# Fitting a minibinder to an alpha/beta hydrolase

This site on an alpha/beta hydrolase from Alphaproteobacteria mixes oily helical surfaces, charged side chains and a strand with backbone available for pairing. The chemical problem is to cover the nonpolar parts without stranding polar groups away from water.

Target sequence: MIDVKQQRSPLGVTLERVCWYQHLFQTERGRSCLENNRADLGRTLWREWSPDWEFDEAIFERTAAAFDNPDFVDVVISAYRFMHGNERGDPLLQSLEDRLAERPPITVPAITIDGTADPLKPGGTADHAALFAGPHEHWTLSVGHNVPQEAPGEFAKAALKVRSWQHGGKADDA

Starting 71-residue minibinder: GRKYELYIFNPNFFSGGPAVLAIDDDDDEEFLKEVIDFLENKPAVPSKDDPAARTPLASMPYTFLFIRRRR

This is the structural model for those sequences.
């Protein structure tokens, strides 16, 4: 939702093709695909989103066990239909949506990470640094779209670094 | 008790939606190990009752993380 204006504008054709599953989810056939073929769909998306990742099937199967959550289909379908303007959001969250549409500065210390092989972010997101008012670093890693799973060690190092910003700030106040 | 909440955001439902890890190890090695272990076992989608399922942040196009101190 940081880029709410982009919901109405077409993406480049290559990126629209990579986003094919989002358009599928706008249809009842797409919902049925998610209900009946979720593991095959998820594996296909992993391969497309992270073209250089030769993931172990065991890693995928651990993640795919969560696809059996009884809310999985409803959550996924409603999120993508909302994102494309085809379904209304949760009315209990409408005031939060209104505030986020104003793009308030992000004040918590944070690290953002782009995978350089991620086809869903071809230009990266480094230019979003202006939205962060607190301590912030932007990292790039030679992975695809599933950064925490493809590079768990580097992701953990990022978490350690953000933690160190908490210690420095809190310790100095004491 | 656990001192921190690590917020992890990856904007896709098929490999790990938003997650929160409560963590309390000050030793760097144990912190790294616990984060790695969590990431390797992280569920793909939150339940509809989980605040992460209802937040607009789930549709953000980033992978990012932040930490806050509990209480």
């Amino acid at each position: 939702m940081i880029d709410v204006k982009q919901q109405r504008s077409p993406l480049g054709v290559t990126l629209e093709r990579v986003c094919w599953y989002q358009h599928l989810f706008q249809t009842e056939r797409g919902r049925s695909c998610l209900e009946n073929n979720r593991a095959d769909l998820g594996r296909t998306l992993w391969r497309e989103w992270s073209p250089d990742w030769e993931f172990d099937e065991a890693i995928f199967e651990r993640t795919a066990a969560a696809f059996d959550n009884p809310d999985f289909v409803d959550v996924v379908i409603s999120a993508y239909r909302f994102m494309h303007g085809n379904e209304r959001g949760d009315p209990l969250l409408q005031s939060l949506e209104d505030r986020l549409a104003e793009r308030p500065p992000i004040t918590v210390p944070a690290i953002t990470i782009d995978g350089t092989a991620d086809p869903l972010k071809p230009g990266g997101t480094a230019d979003h640094a202006a939205l962060f008012a607190g301590p912030h670093e932007h990292w790039t890693l030679s992975v695809g779209h599933n950064v925490p799973q493809e590079a768990p060690g580097e992701f953990a190092k990022a978490a350690l670094k953000v933690r160190s910003w908490q210690h420095g700030g809190k310790a100095d106040d004491a | 008790g656990r001192k921190y909440e690590l917020y992890i955001f990856n904007p896709n439902f098929f490999s790990g939606g938003p997650a929160v890890l409560a963590i309390d190890d000050d030793d760097d090695e144990e912190f790294l190990k616990e984060v790695i272990d969590f990431l390797e076992n992280k569920p793909a989608v939150p339940s509809k009752d989980d605040p992460a399922a209802r937040t607009p942040l789930a549709s953000m196009p980033y992978t990012f993380l932040f930490i806050r101190r509990r209480r």

All structures here are computer models, and all binding effects are predicted from them, not measured. Every mutation is in the binder, and each candidate is compared with the template, the best design so far.

## D26V and A44P

Both sit in loops. D26 hydrogen-bonds through its backbone to target R163, and A44 touches target T63 and F67.

Q: Does this candidate outperform the template?

A: Yes, it is predicted to, and it becomes the template. V26 keeps the backbone bond, while P44 meets target T63 and A66. Proline may steady the loop, though either mutation could be responsible.

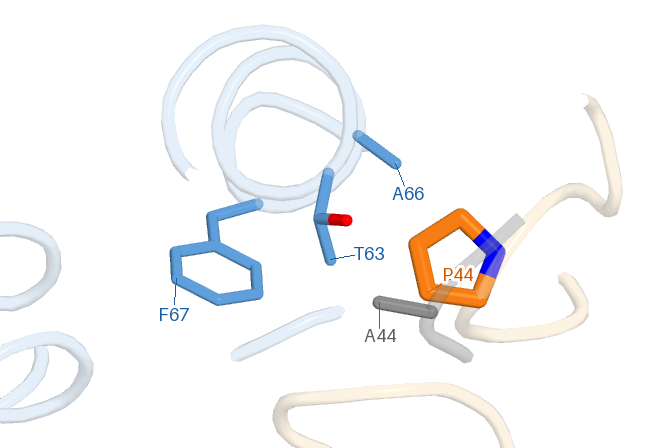
A44P beside target T63, A66 and F67, with the old side chain gray, the new one orange and target residues blue. Here and below, any dashes link polar atoms that lie close in one sampled model; the text follows the consensus of the predictions, so the two can differ.

## F31S, P44M and R54E

Helix residue F31 covers target A159, L160 and R163. In the loops, P44 touches target T63 and A66, and R54 forms a salt bridge with target D90.

Q: Improvement or regression?

A: A large predicted regression, with no reliable placement of the binder. Losing an aromatic contact and putting an acid near D90 are both plausible causes.

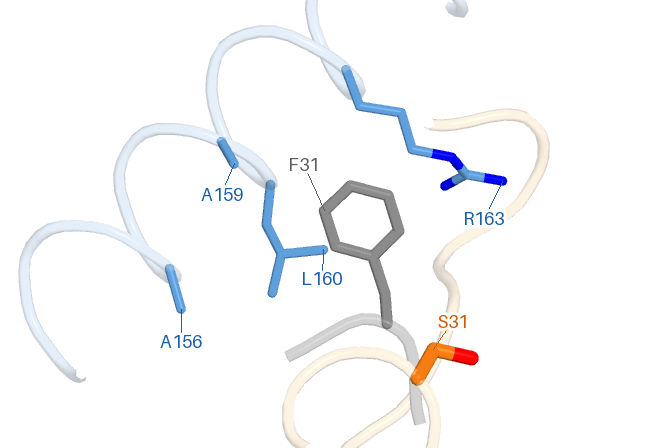
F31S with target A156, A159, L160 and R163.

## N12E

Loop residue N12 lies against target W49 and H145 and hydrogen-bonds to target N146.

Q: Might this candidate bind more poorly?

A: No, binding should be similar, and the template stays. E12 bonds to target Y21, Y80 and H145 instead, apparently an even trade.

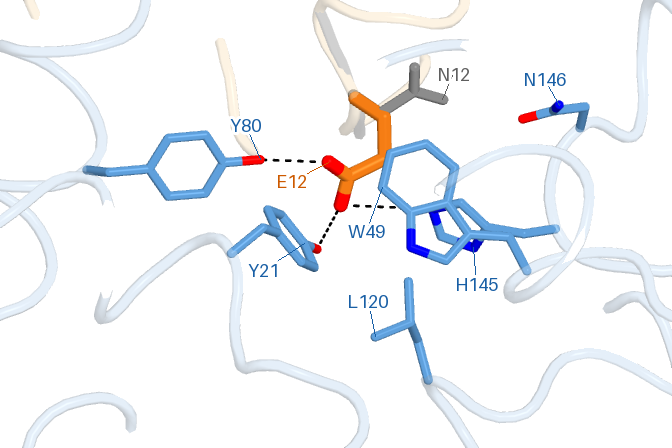
N12E among target Y21, W49, Y80, H145 and N146.

## F64H and L65Q

In the binder's third strand, F64 touches target T112. L65 pairs backbones with target I111 and nestles among target F155, A158, A159 and V162.

Q: Better, worse or equivalent?

A: Worse, by prediction. H64 adds a hydrogen bond to target T125, but Q65 retains only F155 and loses the pairing. An amide probably suits this oily patch poorly.

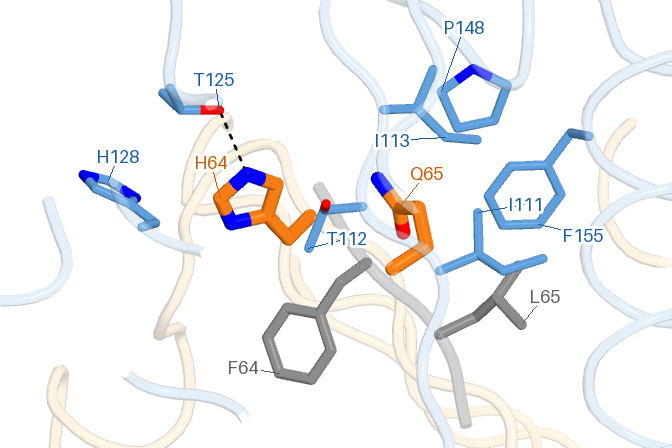
L65Q and F64H near target I111, T112, T125 and F155.

## L39V, A52H and R69E

Helix residue L39 touches target P152 and F155. Neither loop residue A52 nor strand residue R69 has a lasting contact.

Q: Is it fair to say this candidate beats the template?

A: Yes, in the model, and all three carry forward. V39 adds target P148, E69 grazes target Q166, and H52 stays unengaged. Binder V35 also gains target F155 and A159, so the smaller valine may seat the helix better, though its effect is not isolated.

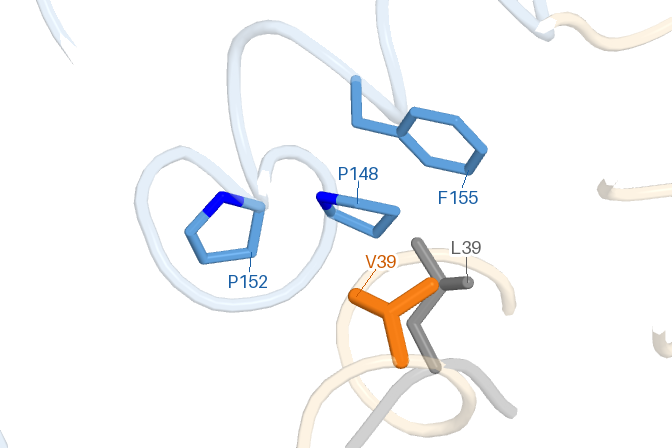
L39V against target P148, P152 and F155.

## H52F and Y62R

H52 has no regular partner, while loop residue Y62 rests on target T112, T125 and H128.

Q: Is this a step forward or back?

A: Neither: predicted binding is on par, so the template stands. F52 finds no partner, and R62 only brushes target I113, D114, T125 and H128. The contacts do not explain why this looser fit is tolerated.

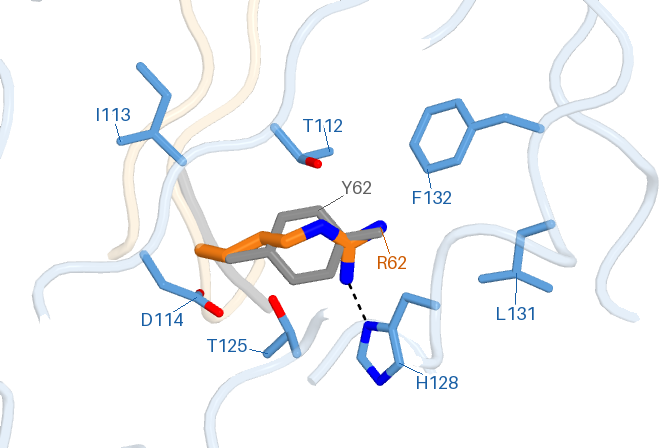
Y62R near target T112, I113, D114, T125 and H128.

## N10S

Loop residue N10 skims target H145 through P148.

Q: Should we expect weaker binding?

A: No, it should be similar, and the template is unchanged. S10 makes no lasting contact, suggesting that the asparagine contributes little.

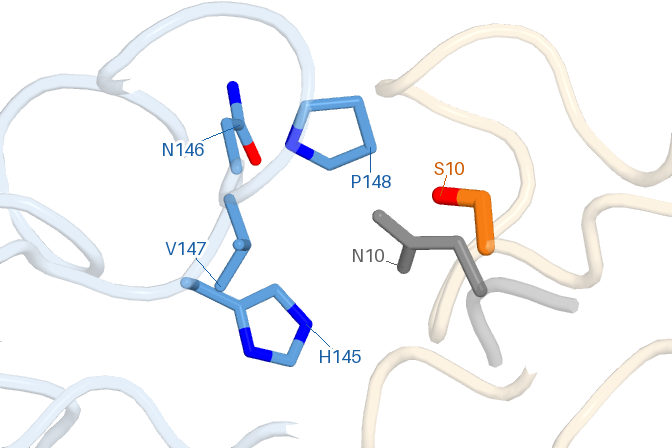
N10S beside target H145, N146, V147 and P148.

## F14W, D27E and V45I

All three are loop positions. F14 fills a hydrophobic pocket that includes target F25, L34, L45, W49 and F67. D27 grazes target R163, and V45 touches target N69.

Q: A better binder, a worse one or an equal?

A: Far worse, as modelled, with no dependable binding pose. Tryptophan may be too bulky for the pocket, but the other mutations could contribute.

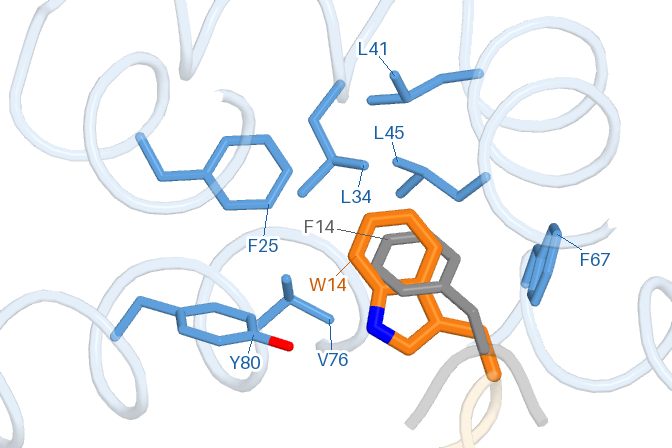
F14W with target F25, L34, L41, L45, F67, V76 and Y80.

## P56R

Loop residue P56 touches target M83.

Q: Does arginine outperform proline here?

A: Yes, it is predicted to, and R56 joins the template. It forms a salt bridge and a backbone hydrogen bond with target E97 and lies along target L100 and A101. Arginine likely suits this helix by offering both a positive tip and a nonpolar stem.

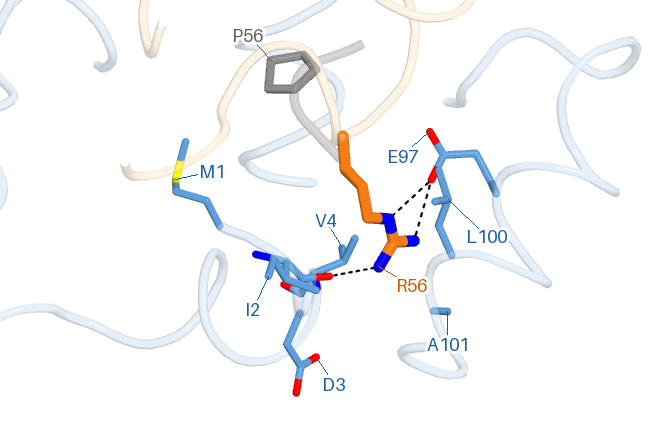
P56R near target E97, L100 and A101.

## Y62P

Y62 still lies against target T112, T125 and H128.

Q: Does proline bring improvement or regression?

A: A predicted regression. P62 loses H128, and binder R56 loses its backbone bond to target E97. The short, rigid residue may reshape the loop.

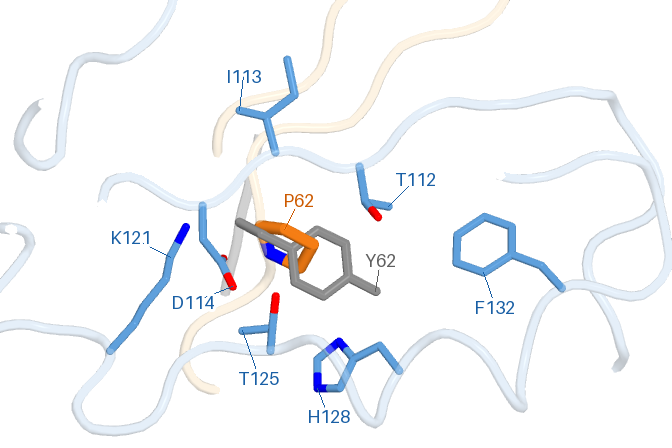
Y62P with target T112, T125 and H128.

## I67E

Strand residue I67 contacts target V162 and R163, and its backbone bonds to target Q166.

Q: Might glutamate weaken binding?

A: Yes, much poorer binding is expected. Only the backbone bond survives, and no salt bridge with R163 appears. The position seems to need nonpolar bulk despite the nearby charge.

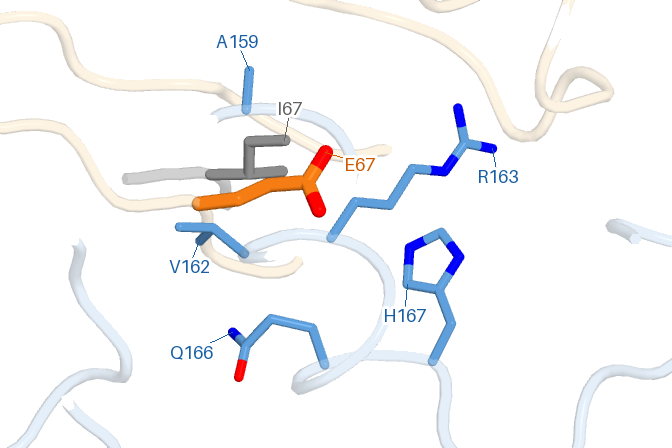
I67E beside target V162, R163 and Q166.

## F14L, P46V and S47D

F14 occupies its pocket. In another loop, P46 touches target F72 and V75, and S47 skims target D71 and V75.

Q: How does this candidate rate: better, worse or equivalent?

A: Far worse, by prediction. L14 keeps target F25, W49 and F67 but loses the rest of its packing. V46 loses F72, and D47 disengages. An underfilled pocket is one likely cause.

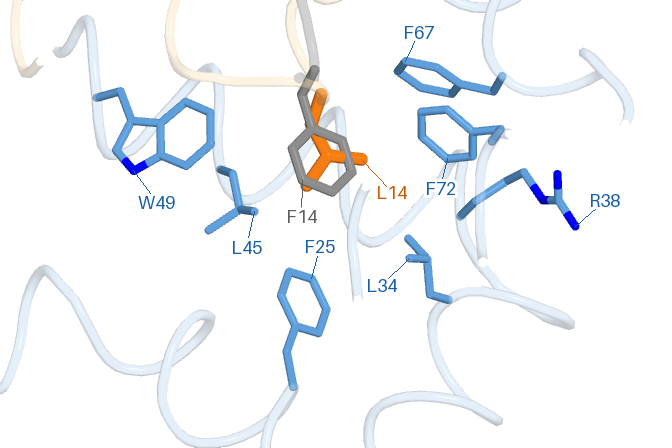
F14L among target F25, L34, L45, W49, F67 and F72.

## Y62H

Histidine replaces the tyrosine resting on target T112, T125 and H128.

Q: Does the smaller ring come out ahead?

A: No, it is predicted to underperform. H62 keeps those partners and adds a hydrogen bond to T125, but binder R54, R56 and S59 lose contacts. With arginine tolerated earlier, side-chain reach may matter more than that bond.

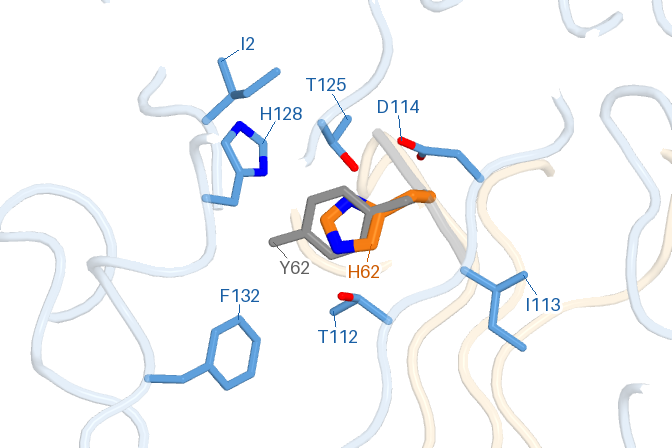
Y62H near target T112, T125 and H128.

## D25N, D28L and F31D

Loop residue D25 and helix residue D28 both form salt bridges with target R163. F31 covers target A159, L160 and R163.

Q: Is the reshuffle an improvement or a regression?

A: A large regression in predicted binding. N25 shifts to target H167, and L28 makes only glancing contact. D31 bridges to R163 but leaves A159 and L160, so the new charge pair probably cannot repay the lost bridges and packing.

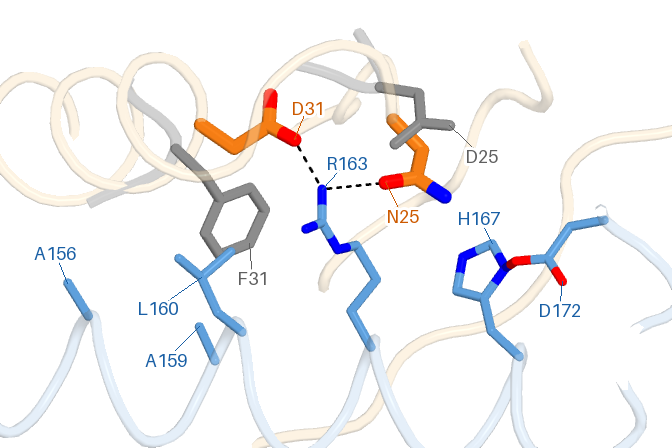
F31D and D25N with target A159, L160, R163 and H167.

## N12E and R54Y

N12 hydrogen-bonds to target H145 and N146. R54 pairs with target D90 and touches target L93.

Q: Could this pair bind more poorly?

A: Yes, that is the prediction. E12 again bonds to target Y21 and Y80, while Y54 finds no stable partner. Since N12E alone was neutral on an earlier template, losing R54 is the likelier cause.

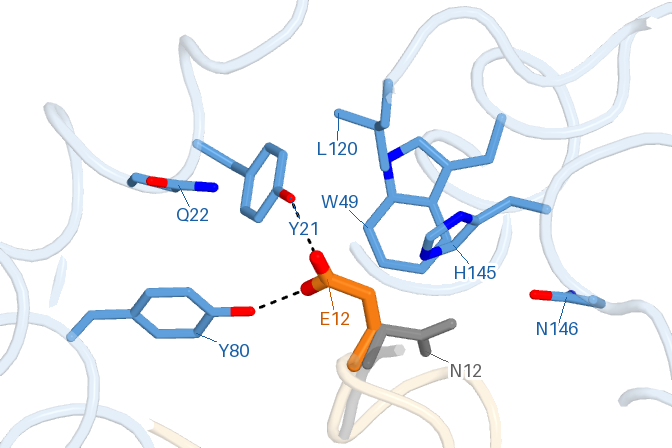
N12E among target Y21, W49, Y80, H145 and N146.

## F14K

F14 is enclosed by target residues including F25, L45, W49 and F72.

Q: Is lysine better, worse or equivalent?

A: Worse, in the model. K14 abandons the pocket and hydrogen-bonds to target Y80, probably because burying a charge among oily groups is costly.

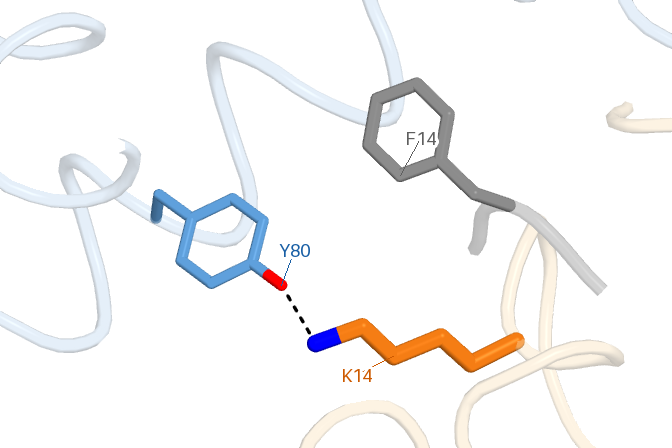
F14K near target Y80, with the old binder laid onto the new pose.

## D28E, P46K and F64I

D28 bridges to target R163, P46 touches target F72 and V75, and F64 spans target A110, T112 and F132.

Q: Does this candidate surpass the template?

A: No, it is expected to bind less well. E28 loses the salt bridge, K46 only grazes target N69, and I64 keeps just T112. Any of these losses could matter.

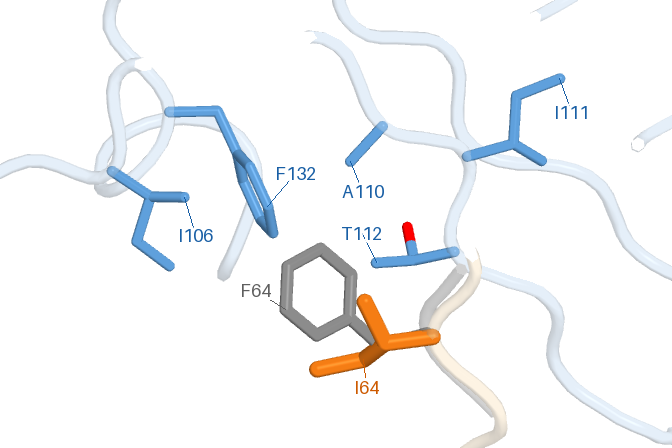
F64I near target A110, T112 and F132.

## The resulting design

The best design carries D26V, L39V, A44P, A52H, P56R and R69E. It is predicted to bind far better than the start, with a confidently modelled interface.

Final sequence: GRKYELYIFNPNFFSGGPAVLAIDDVDDEEFLKEVIDFVENKPPVPSKDDPHARTRLASMPYTFLFIRERR

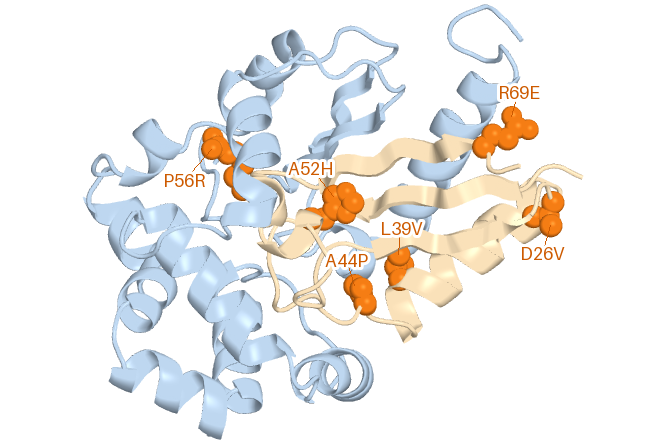
The final complex, with the target pale blue, the binder pale orange and side chains that differ from the start as orange spheres.

## What this target wants

The predictions favor phenylalanine at binder position 14, filling the pocket around target F25 and W49. They also favor nonpolar F31, V39, L65 and I67 along the target helix running from P152 to R163, with the binder's third strand paired to target I111 and I113. The support is clearest for F14 and I67, which were each mutated alone.

Charge appears most useful where it has a partner: binder R56 with target E97, R54 with target D90, and D25 and D28 with target R163. Binder position 62 seems to prefer a long side chain, while positions 10 and 12 tolerate the polar swaps tried.

The models argue against charging the hydrophobic anchors, shortening position 62 or giving up nonpolar contact for a new polar bond. Resizing F14 also looks risky, although those mutations came with others.